Reading a nanobody interface with a Frateuria receiver domain

The starting design is a 126-residue nanobody that sits across helices and a strand of its target, a response regulator receiver domain-containing protein from Frateuria. All structures and binding outcomes here are computed predictions, not measurements.

Target sequence: MTSPHDQHVSNRREPTDRAPGASAAVSRASSSARSLAILLVEDDALIRMDAADMLRDLGHDVVEAEYGPDAIAVLEGQPVDVLVTDVGLPGMSGTDLADRARRMQPGIGLVFATGDAELESRGGHHGAVILCKPYDSASLAESLRRARG

Starting nanobody: EVQLVESGGGLVQPGGSLRLSCAASGFTFSSQSMYWVRQAPGKGLEWVATITGIFGDPYYVDSVKGRFTISRDNAKKSLYLQMNSLRAEDTAVYYCARPIVRPNNVYTPYGKDYYRGQGTLVTVSS

This is the structural model for those sequences.
Amino acid sequence: MTSPHDQHVSNRREPTDRAPGASAAVSRASSSARSLAILLVEDDALIRMDAADMLRDLGHDVVEAEYGPDAIAVLEGQPVDVLVTDVGLPGMSGTDLADRARRMQPGIGLVFATGDAELESRGGHHGAVILCKPYDSASLAESLRRARG
Amino acid sequence: EVQLVESGGGLVQPGGSLRLSCAASGFTFSSQSMYWVRQAPGKGLEWVATITGIFGDPYYVDSVKGRFTISRDNAKKSLYLQMNSLRAEDTAVYYCARPIVRPNNVYTPYGKDYYRGQGTLVTVSS
């Protein structure tokens, strides 16, 4: 079905439109007002929703993705201050995603959310922060601060 | 303006093959992840495959792994989907797509907003 809905979506075809009065303007302002552009990658919807709520309550702009390829598409389309990713993502590991994110945006901060026994290698990820699950708003906020250096 | 034009659909028997093409214009094709999505009769959009822009890495929904191959030709600004071992459940309108990236968005394979073309119909029927 190639209805007028495609054209309606096309009429809103500025998703990366950081129109001055829109979300993009907020993202630009974050560098001076402590609001960060966060890319949150987590395949579990409940964990992702909780984490996104915490990040937004902390004053940040959050783009959520379930899988690595979607996160790559975000990185291609907009600047990201910090990538917060589960290490154990299906398909593309969080560490592989982080490596690609650093090649795309060299200054990106990295936070790896991991369970107690996950010991994925973080070699080559300078300044990456390990955030142990379960975490709260305080530890998440500290992780973001450390990831920004 | 972004334009995506799909072609190559048709009627094919189960087990057959088709190659879909998409001509892209209006954006820097080589730096953008590109998607194939499909819509079966009476169903919503389903993500089929992605090829990343910078790295050229392919990703597939499980139901098509090993049967479909996504590829791109940046010089021709073209996206392709080689579909082999086709099954009746592959019957759908196939769209070449580029996701719309916005702040505070949630990306899932099934709920994305896309720039997409008019689509090309693939019918797999004996």
């Amino acid at each position: 079905m190639t209805s007028p809905h495609d054209q309606h979506v096309s009429n809103r075809r500025e998703p990366t439109d950081r129109a001055p009065g829109a979300s993009a303007a907020v993202s630009r302002a974050s560098s001076s007002a402590r609001s960060l552009a966060i890319l949150l990658v987590e395949d579990d919807a409940l964990i992702r929703m909780d984490a996104a709520d915490m990040l937004r309550d902390l004053g940040h702009d959050v783009v959520e993705a379930e899988y690595g390829p979607d996160a790559i598409a975000v990185l291609e389309g907009q600047p990201v201050d910090v990538l917060v990713t589960d290490v154990g993502l299906p398909g593309m590991s969080g560490t592989d995603l982080a490596d690609r994110a650093r090649r795309m945006q060299p200054g990106i901060g990295l936070v790896f959310a991991t369970g107690d026994a996950e010991l994925e290698s973080r070699g080559g990820h300078h300044g990456a922060v390990i955030l142990c699950k379960p975490y709260d708003s305080a530890s998440l906020a500290e992780s973001l601060r450390r990831a920004r250096g | 303006e972004v334009q995506l034009v799909e072609s190559g659909g048709g009627l094919v028997q189960p087990g057959g093959s088709l190659r879909l093409s998409c001509a892209a214009s209006g954006f820097t094709f080589s730096s953008q992840s590109m998607y194939w999505v499909r819509q079966a009769p009476g169903k919503g959009l389903e993500w089929v495959a992605t090829i990343t822009g910078i790295f050229g890495d392919p990703y597939y929904v499980d139901s098509v792994k090993g049967r479909f191959t996504i590829s791109r030709d940046n010089a021709k600004k073209s996206l392709y989907l080689q579909m082999n071992s086709l099954r009746a459940e592959d019957t759908a309108v196939y769209y070449c797509a580029r996701p719309i990236v916005r702040p505070n968005n949630v990306y899932t394979p099934y709920g994305k907003d896309y720039y997409r073309g008019q689509g090309t119909l693939v019918t797999v029927s004996s």

Residues are numbered sequentially along each chain, not by an antibody scheme. In CDR1, the nanobody's first binding loop, Ser33 and Tyr35 hydrogen-bond to target Glu76 and Asp70, respectively. In CDR2, Phe55 lies against target Arg100, Arg103 and Met104, while Asp57 forms a salt bridge with that same Arg100. CDR3 pairs its backbone with target Val62, Glu64 and Glu66, and its Lys112 forms a salt bridge with target Asp70. Each step makes replacements in the working design, meaning the best nanobody so far, and is compared with it.

1. How would you describe the impact of F55E+I100V+Y107V on binding? Negligible, the prediction says. Glu55 trades the phenylalanine's packing for salt bridges with target Arg100 and Arg103. The smaller Val107 still meets target Glu64, Asp70 and Val74 but loses Val63, Ala65 and the backbone bond to Glu66. Binder position 100 has no lasting contact either way. The pose shifts, and the new charge pairs may offset the lost packing. The starting design stays.

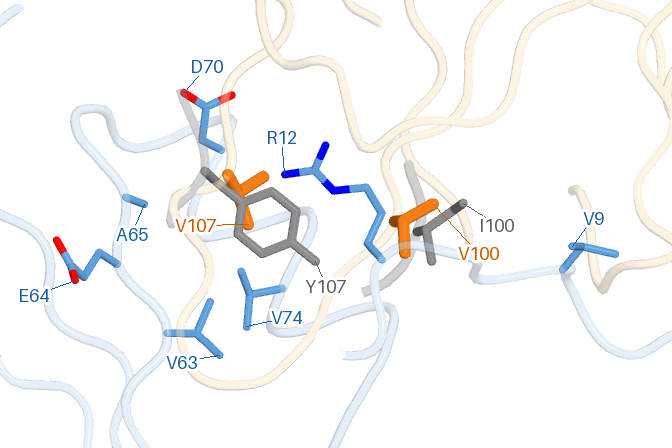
Y107V and I100V near target Val63, Glu64, Ala65, Asp70 and Val74, with old side chains in gray, new ones in orange and target residues in blue. Here and below, any dashes link polar atoms that lie close in one sampled model; some don't hold up in repeat predictions, and the text doesn't count them.

2. Does Y59S raise binding? It doesn't; predicted binding is flat. Binder Tyr59 rests on target Pro69 and Met92, whereas the short serine only grazes Pro69 in a shifted pose. The ring's packing therefore seems dispensable in this setting, but with nothing gained, Tyr59 remains.

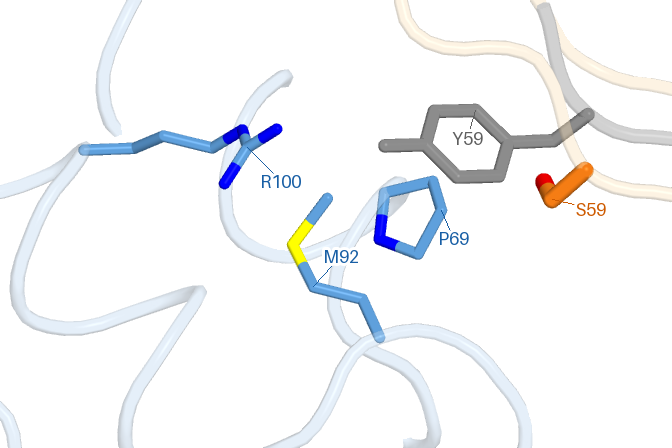
Y59S beside target Pro69, Met92 and Arg100.

3. What is the predicted binding consequence of P109R? Improvement. Proline and arginine both lie against target Tyr67, but the pose moves. Binder Trp47, in the framework, now reaches Tyr67 too, and binder Val101 meets target Gly77, while Tyr107 leaves target Asp70. A positive side chain plausibly suits this acidic patch, although the new seating may matter as much. P109R enters the working design.

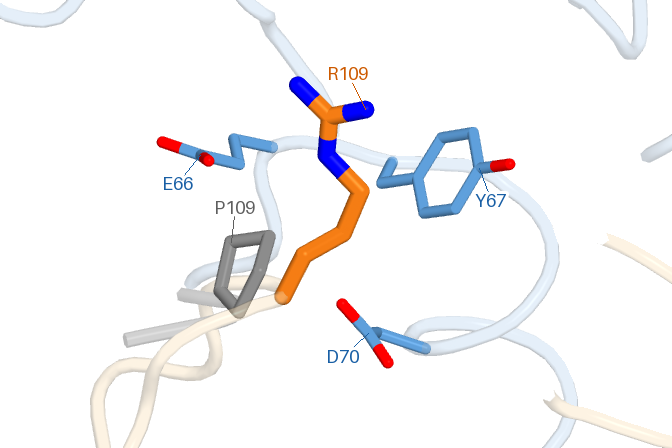
P109R with target Glu66, Tyr67 and Asp70.

4. What impact would you expect from V101I? Positive, according to the model. Binder Val101 touches target Val74, Gly77 and Gln78; isoleucine keeps these and adds Ala73. Binder Lys112 also settles against target Asp70. The extra carbon probably covers the helix surface more fully while preserving a branched, nonpolar shape. V101I is carried forward.

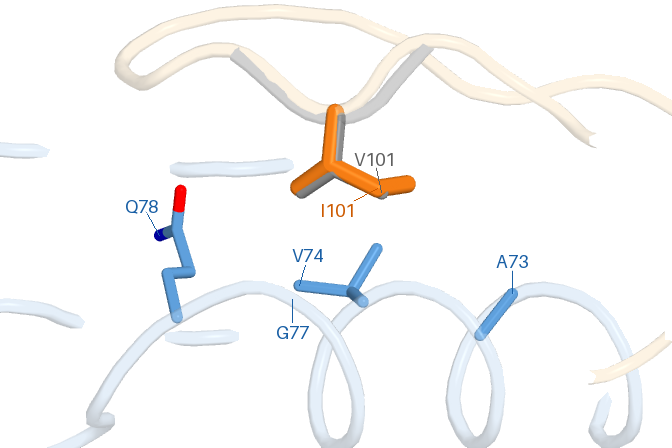
V101I against target Ala73, Val74, Gly77 and Gln78.

5. Would you say I54Y raises binding? It doesn't; it lowers it in the prediction. Binder Ile54 has no persistent contact in the working design. Tyrosine leans on target Met104, hydrogen-bonds to the backbone of Arg103 and uses its own backbone to bond with Glu76. The pose shifts too, bringing binder Ser33 against target Ala73. These apparent gains do not explain the decline, and the replacement is set aside.

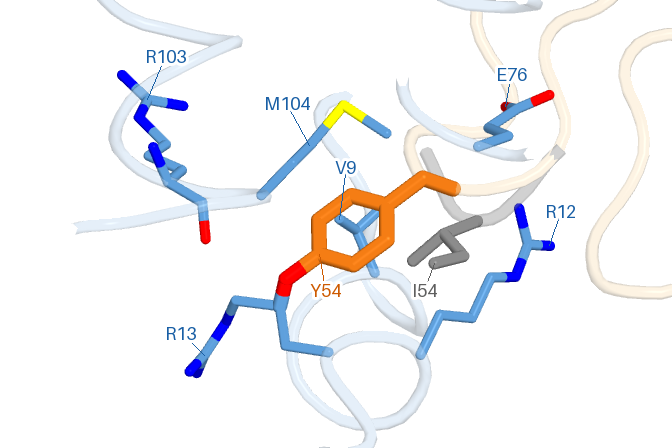
I54Y near target Glu76, Arg103 and Met104, with the old binder laid onto the new pose.

6. Which word sums up R109G? Decline, and the predicted drop is large. By now binder Arg109 has a salt bridge and a backbone hydrogen bond to target Glu66, besides touching Tyr67. Glycine offers only a backbone bond to target Asp70. As the pose changes, binder Lys112 loses Asp70 and Phe55 loses target Arg100, and new contacts around target Pro69 and Ile72 apparently cannot compensate. Lacking both arginine's reach and proline's rigidity, glycine may leave the loop poorly anchored. Arg109 stays.

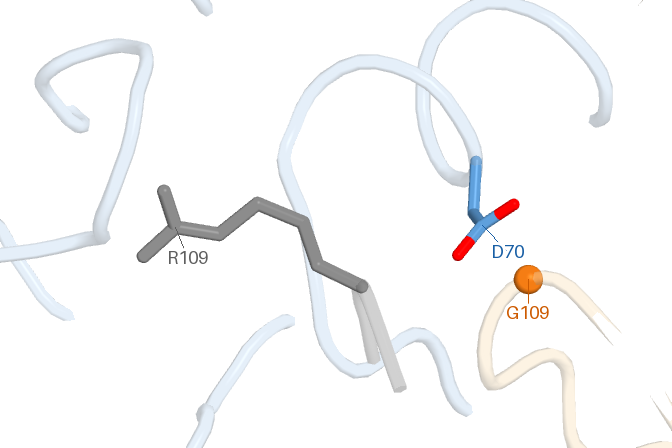
R109G near target Asp70, with the old binder laid onto the new pose.

7. How would you rate the impact of Y107L? Negligible, as modelled. Leucine preserves the backbone bonds to target Glu64 and Glu66 and the contact with Val63, exchanging Val74 for Ala65 and Asp70. Elsewhere, binder Asn104 gains a hydrogen bond to target Arg56 but stops packing against Asp61, and binder Ile101 loses target Gly77 and Gln78. An aromatic ring seems optional here, though the working design keeps Tyr107.

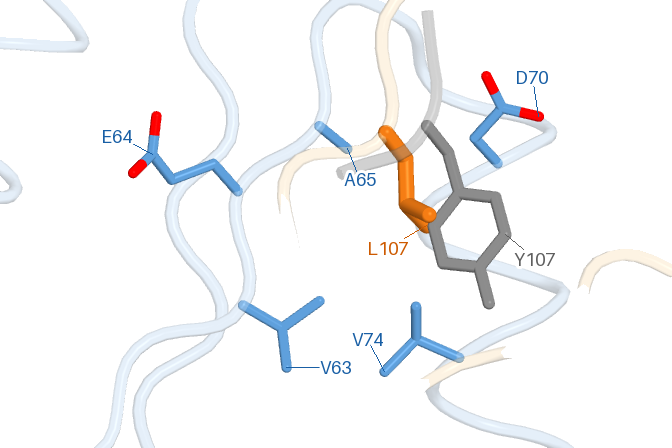
Y107L among target Val63, Glu64, Ala65, Asp70 and Val74.

8. Does T28S+I101V+T108S strengthen binding? No; computed binding falls. Binder position 28 has no regular target partner before or after. Val101 retains only target Val74 from the isoleucine's patch, and Ser108 merely brushes target Glu66 and Asp70, where threonine sat against Glu66. Binder Tyr107 rearranges and loses its backbone bond to Glu66. Trimming these side chains probably loosens CDR3, in line with step 4, but their shares cannot be separated. None is kept.

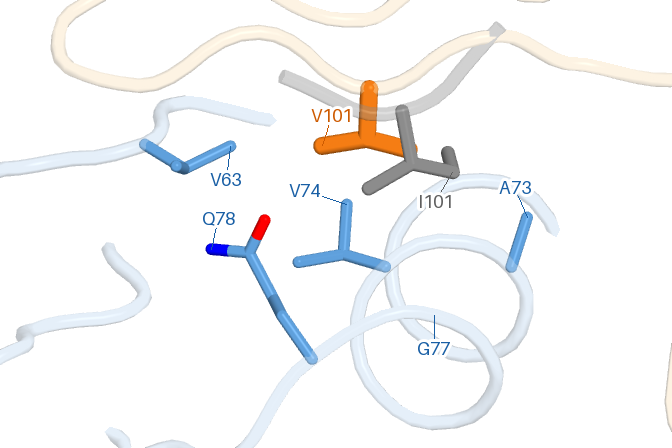
I101V with target Ala73, Val74, Gly77 and Gln78.

9. What verdict describes the modelled effect of I54Y+N105G+Y110D? Improvement. Unlike isoleucine, Tyr54 engages target Glu76, Arg103 and Met104, this time without a change of pose. Gly105 keeps the asparagine's backbone bond to target Glu64, and neither residue at binder position 110 holds a contact. Since I54Y alone fares worse, the benefit seems to require one or both companions. Perhaps glycine lets CDR3 relax so that the tyrosine fits without moving the nanobody. All three replacements join the working design.

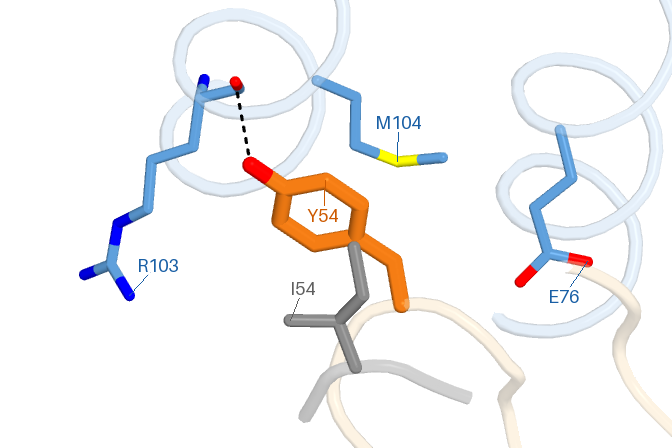
I54Y beside target Glu76, Arg103 and Met104.

10. How would you describe the impact of Y59F+N104S+Y107M? Negative, by prediction. Phe59 still covers target Pro69 and Met92, and Ser104 still bonds to the backbone of target Val62. Met107, however, gives up target Val63, Val74 and the backbone bond to Glu66, and binder Thr108 and Arg109 also lose contacts with Glu66. This points toward the flexible methionine, without isolating it. The working design is unchanged.

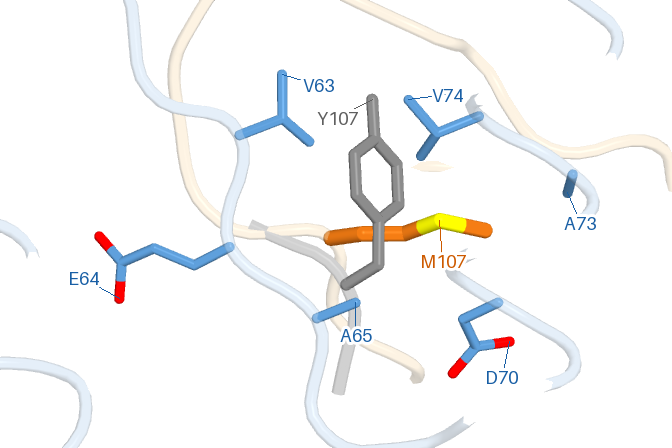
Y107M near target Val63, Glu64, Ala65, Asp70, Ala73 and Val74.

11. Does G53L+Y54N+Y59R raise binding? It doesn't; it lowers predicted binding sharply. Beforehand, binder Gly53 and Tyr54 bond through their backbones to target Glu76, and Tyr59 covers target Pro69 and Met92. The variant cannot be placed reliably, so its contacts are unknown. Leucine may crowd the close approach that glycine allows, and removing the rings may cost packing, but both ideas are conjecture. The set is dropped.

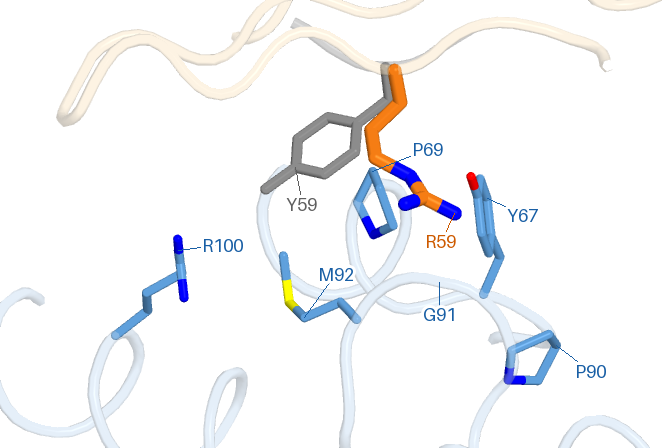
Y59R near target Tyr67, Pro69, Met92 and Arg100, with the variant laid onto the earlier design's pose.

12. What follows from Y35N+D57Y+Y107E? Decline, predicted to be steep. In the working design, Tyr35 hydrogen-bonds to target Asp70, Asp57 pairs with target Arg100, and Tyr107 lies over target Val63, Asp70 and Val74. Again no trustworthy pose emerges. Tyrosine cannot supply the aspartate's charge, and Glu107 would bring a negative charge near Asp70 and nonpolar valines, so several causes are plausible. Nothing carries forward.

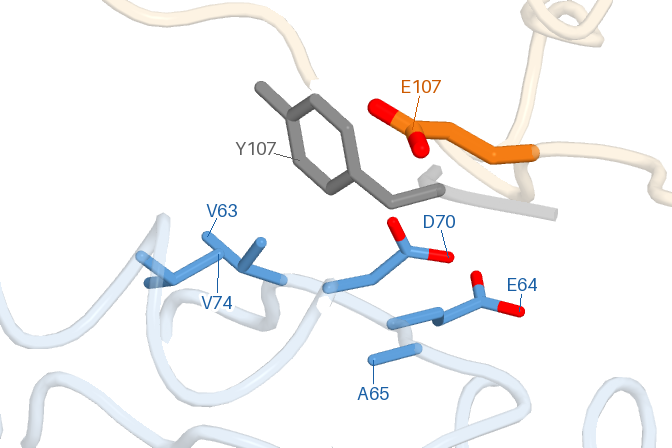
Y107E with target Val63, Glu64, Ala65, Asp70 and Val74.

13. What impact does S31D+N104S+G105I have? A strongly negative one, in the model. Asp31, like the serine before it, only skims target Glu76, though the like charges may repel. Ser104 pairs with the backbone of target Val62, and Ile105 keeps the bond to target Glu64. The pose shifts, with binder Ile101 losing target Gly77 and Tyr107 exchanging target Asp70 for Ala65. Such modest changes hardly explain so large a fall; strain in the loop is one possibility. The working design stands.

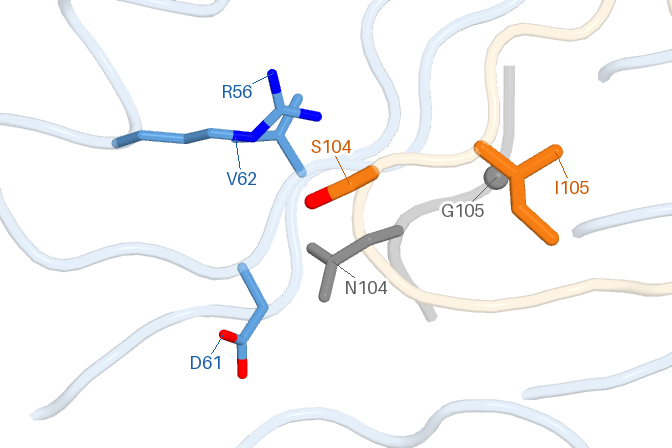
N104S and G105I near target Arg56, Asp61 and Val62.

14. Does Y59M+N104Q+T108H improve binding? No; it is predicted to weaken it greatly. Met59 adds target Ile72 to the tyrosine's partners, Gln104 bonds to the backbone of target Glu64 instead of Val62, and His108 reaches beyond target Glu66 to Tyr67 and Asp70. Yet the nanobody moves: Tyr54 loses its bonds to target Glu76 and Arg103, and Phe55 leaves target Arg100. The local gains appear to come at the expense of CDR2's seating, and none of the replacements is retained.

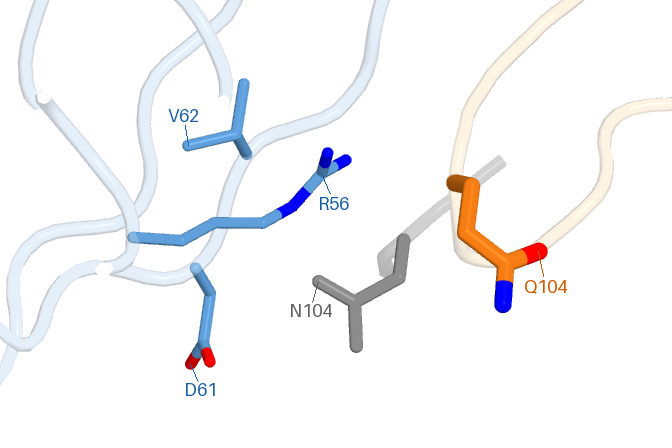
N104Q beside target Arg56, Asp61 and Val62.

15. Which word fits the computed effect of P99I+I101V+T108S? Decline. Where binder Pro99 scarcely reaches target Ala73, isoleucine presses against both Ala73 and Asp70. Val101 loses target Ala73 and Gly77, while Ser108 keeps target Glu66. Binder Lys112 loses its salt bridge to Asp70, possibly because Ile99 intrudes. The other two replacements also appear in the setback at step 8, so P99I cannot be singled out. All are left behind.

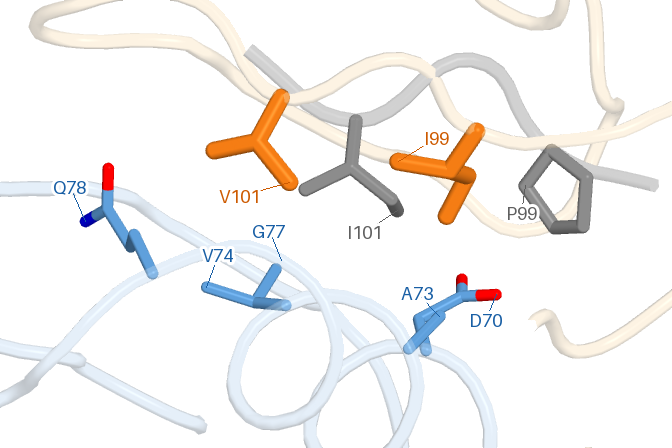
I101V and P99I with target Asp70, Ala73, Val74, Gly77 and Gln78.

16. How would you describe the impact of G105I alone? Strongly negative, the model suggests. The backbone bond to target Glu64 survives, binder Phe55 gains target Ile72, and binder Lys112 no longer rests against target Asp70. These contacts explain little. Glycine and asparagine both adopt backbone angles that are difficult for branched isoleucine, so loop shape is a reasonable suspect. This replacement could also account for much of the loss in step 13. Gly105 stays.

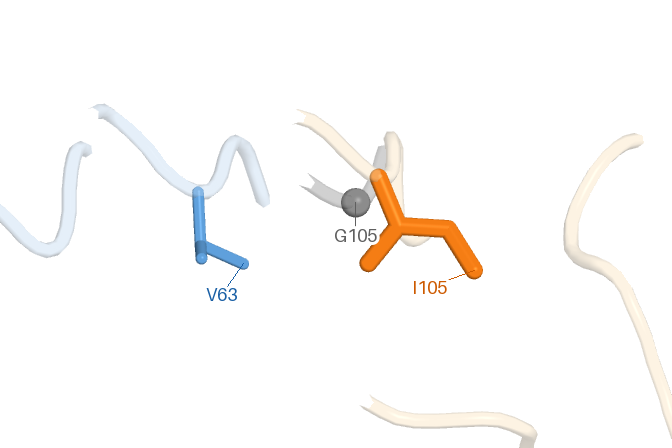
G105I near target Val63.

The best design overall is the one from step 9, which carries I54Y+V101I+N105G+P109R+Y110D. It is predicted to bind far better than the start, and its interface is modelled with confidence.

Final nanobody: EVQLVESGGGLVQPGGSLRLSCAASGFTFSSQSMYWVRQAPGKGLEWVATITGYFGDPYYVDSVKGRFTISRDNAKKSLYLQMNSLRAEDTAVYYCARPIIRPNGVYTRDGKDYYRGQGTLVTVSS

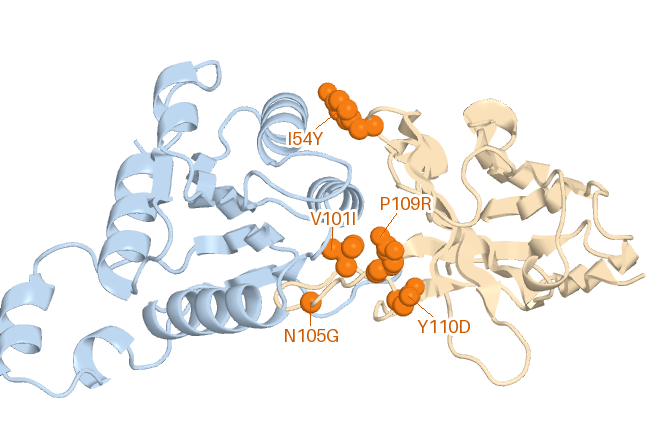
The whole final complex, with the target in pale blue, the binder in pale orange and the side chains that differ from the start as orange spheres.

What does this target want from a binder? The predictions favor a CDR3 that hydrogen-bonds along the backbone of target Val62, Glu64 and Glu66, with pliable glycine at binder position 105. They favor isoleucine at 101 to cover the target surface from Ala73 to Gln78, and tyrosine or leucine at 107 over target Val63. Positive binder residues suit the acidic patch, with Arg109 beside target Glu66 and Lys112 paired with target Asp70.

In the other loops, the favored design holds target Glu76 through Ser33 and the backbones of Gly53 and Tyr54, and target Asp70 through Tyr35. Aromatic Tyr54 and Phe55, together with acidic Asp57, meet the target helix bearing Arg100, Arg103 and Met104, although Tyr54 is favored only in the company of N105G+Y110D. Binder position 59 appears more forgiving.

The predictions argue against isoleucine at 105, glycine at 109 and shortening Ile101. Less certainly, because the evidence comes from combined replacements, they discourage bulk at 53 or 108 and a negative charge at 107. Added contacts are best judged by what happens to the rest of the interface.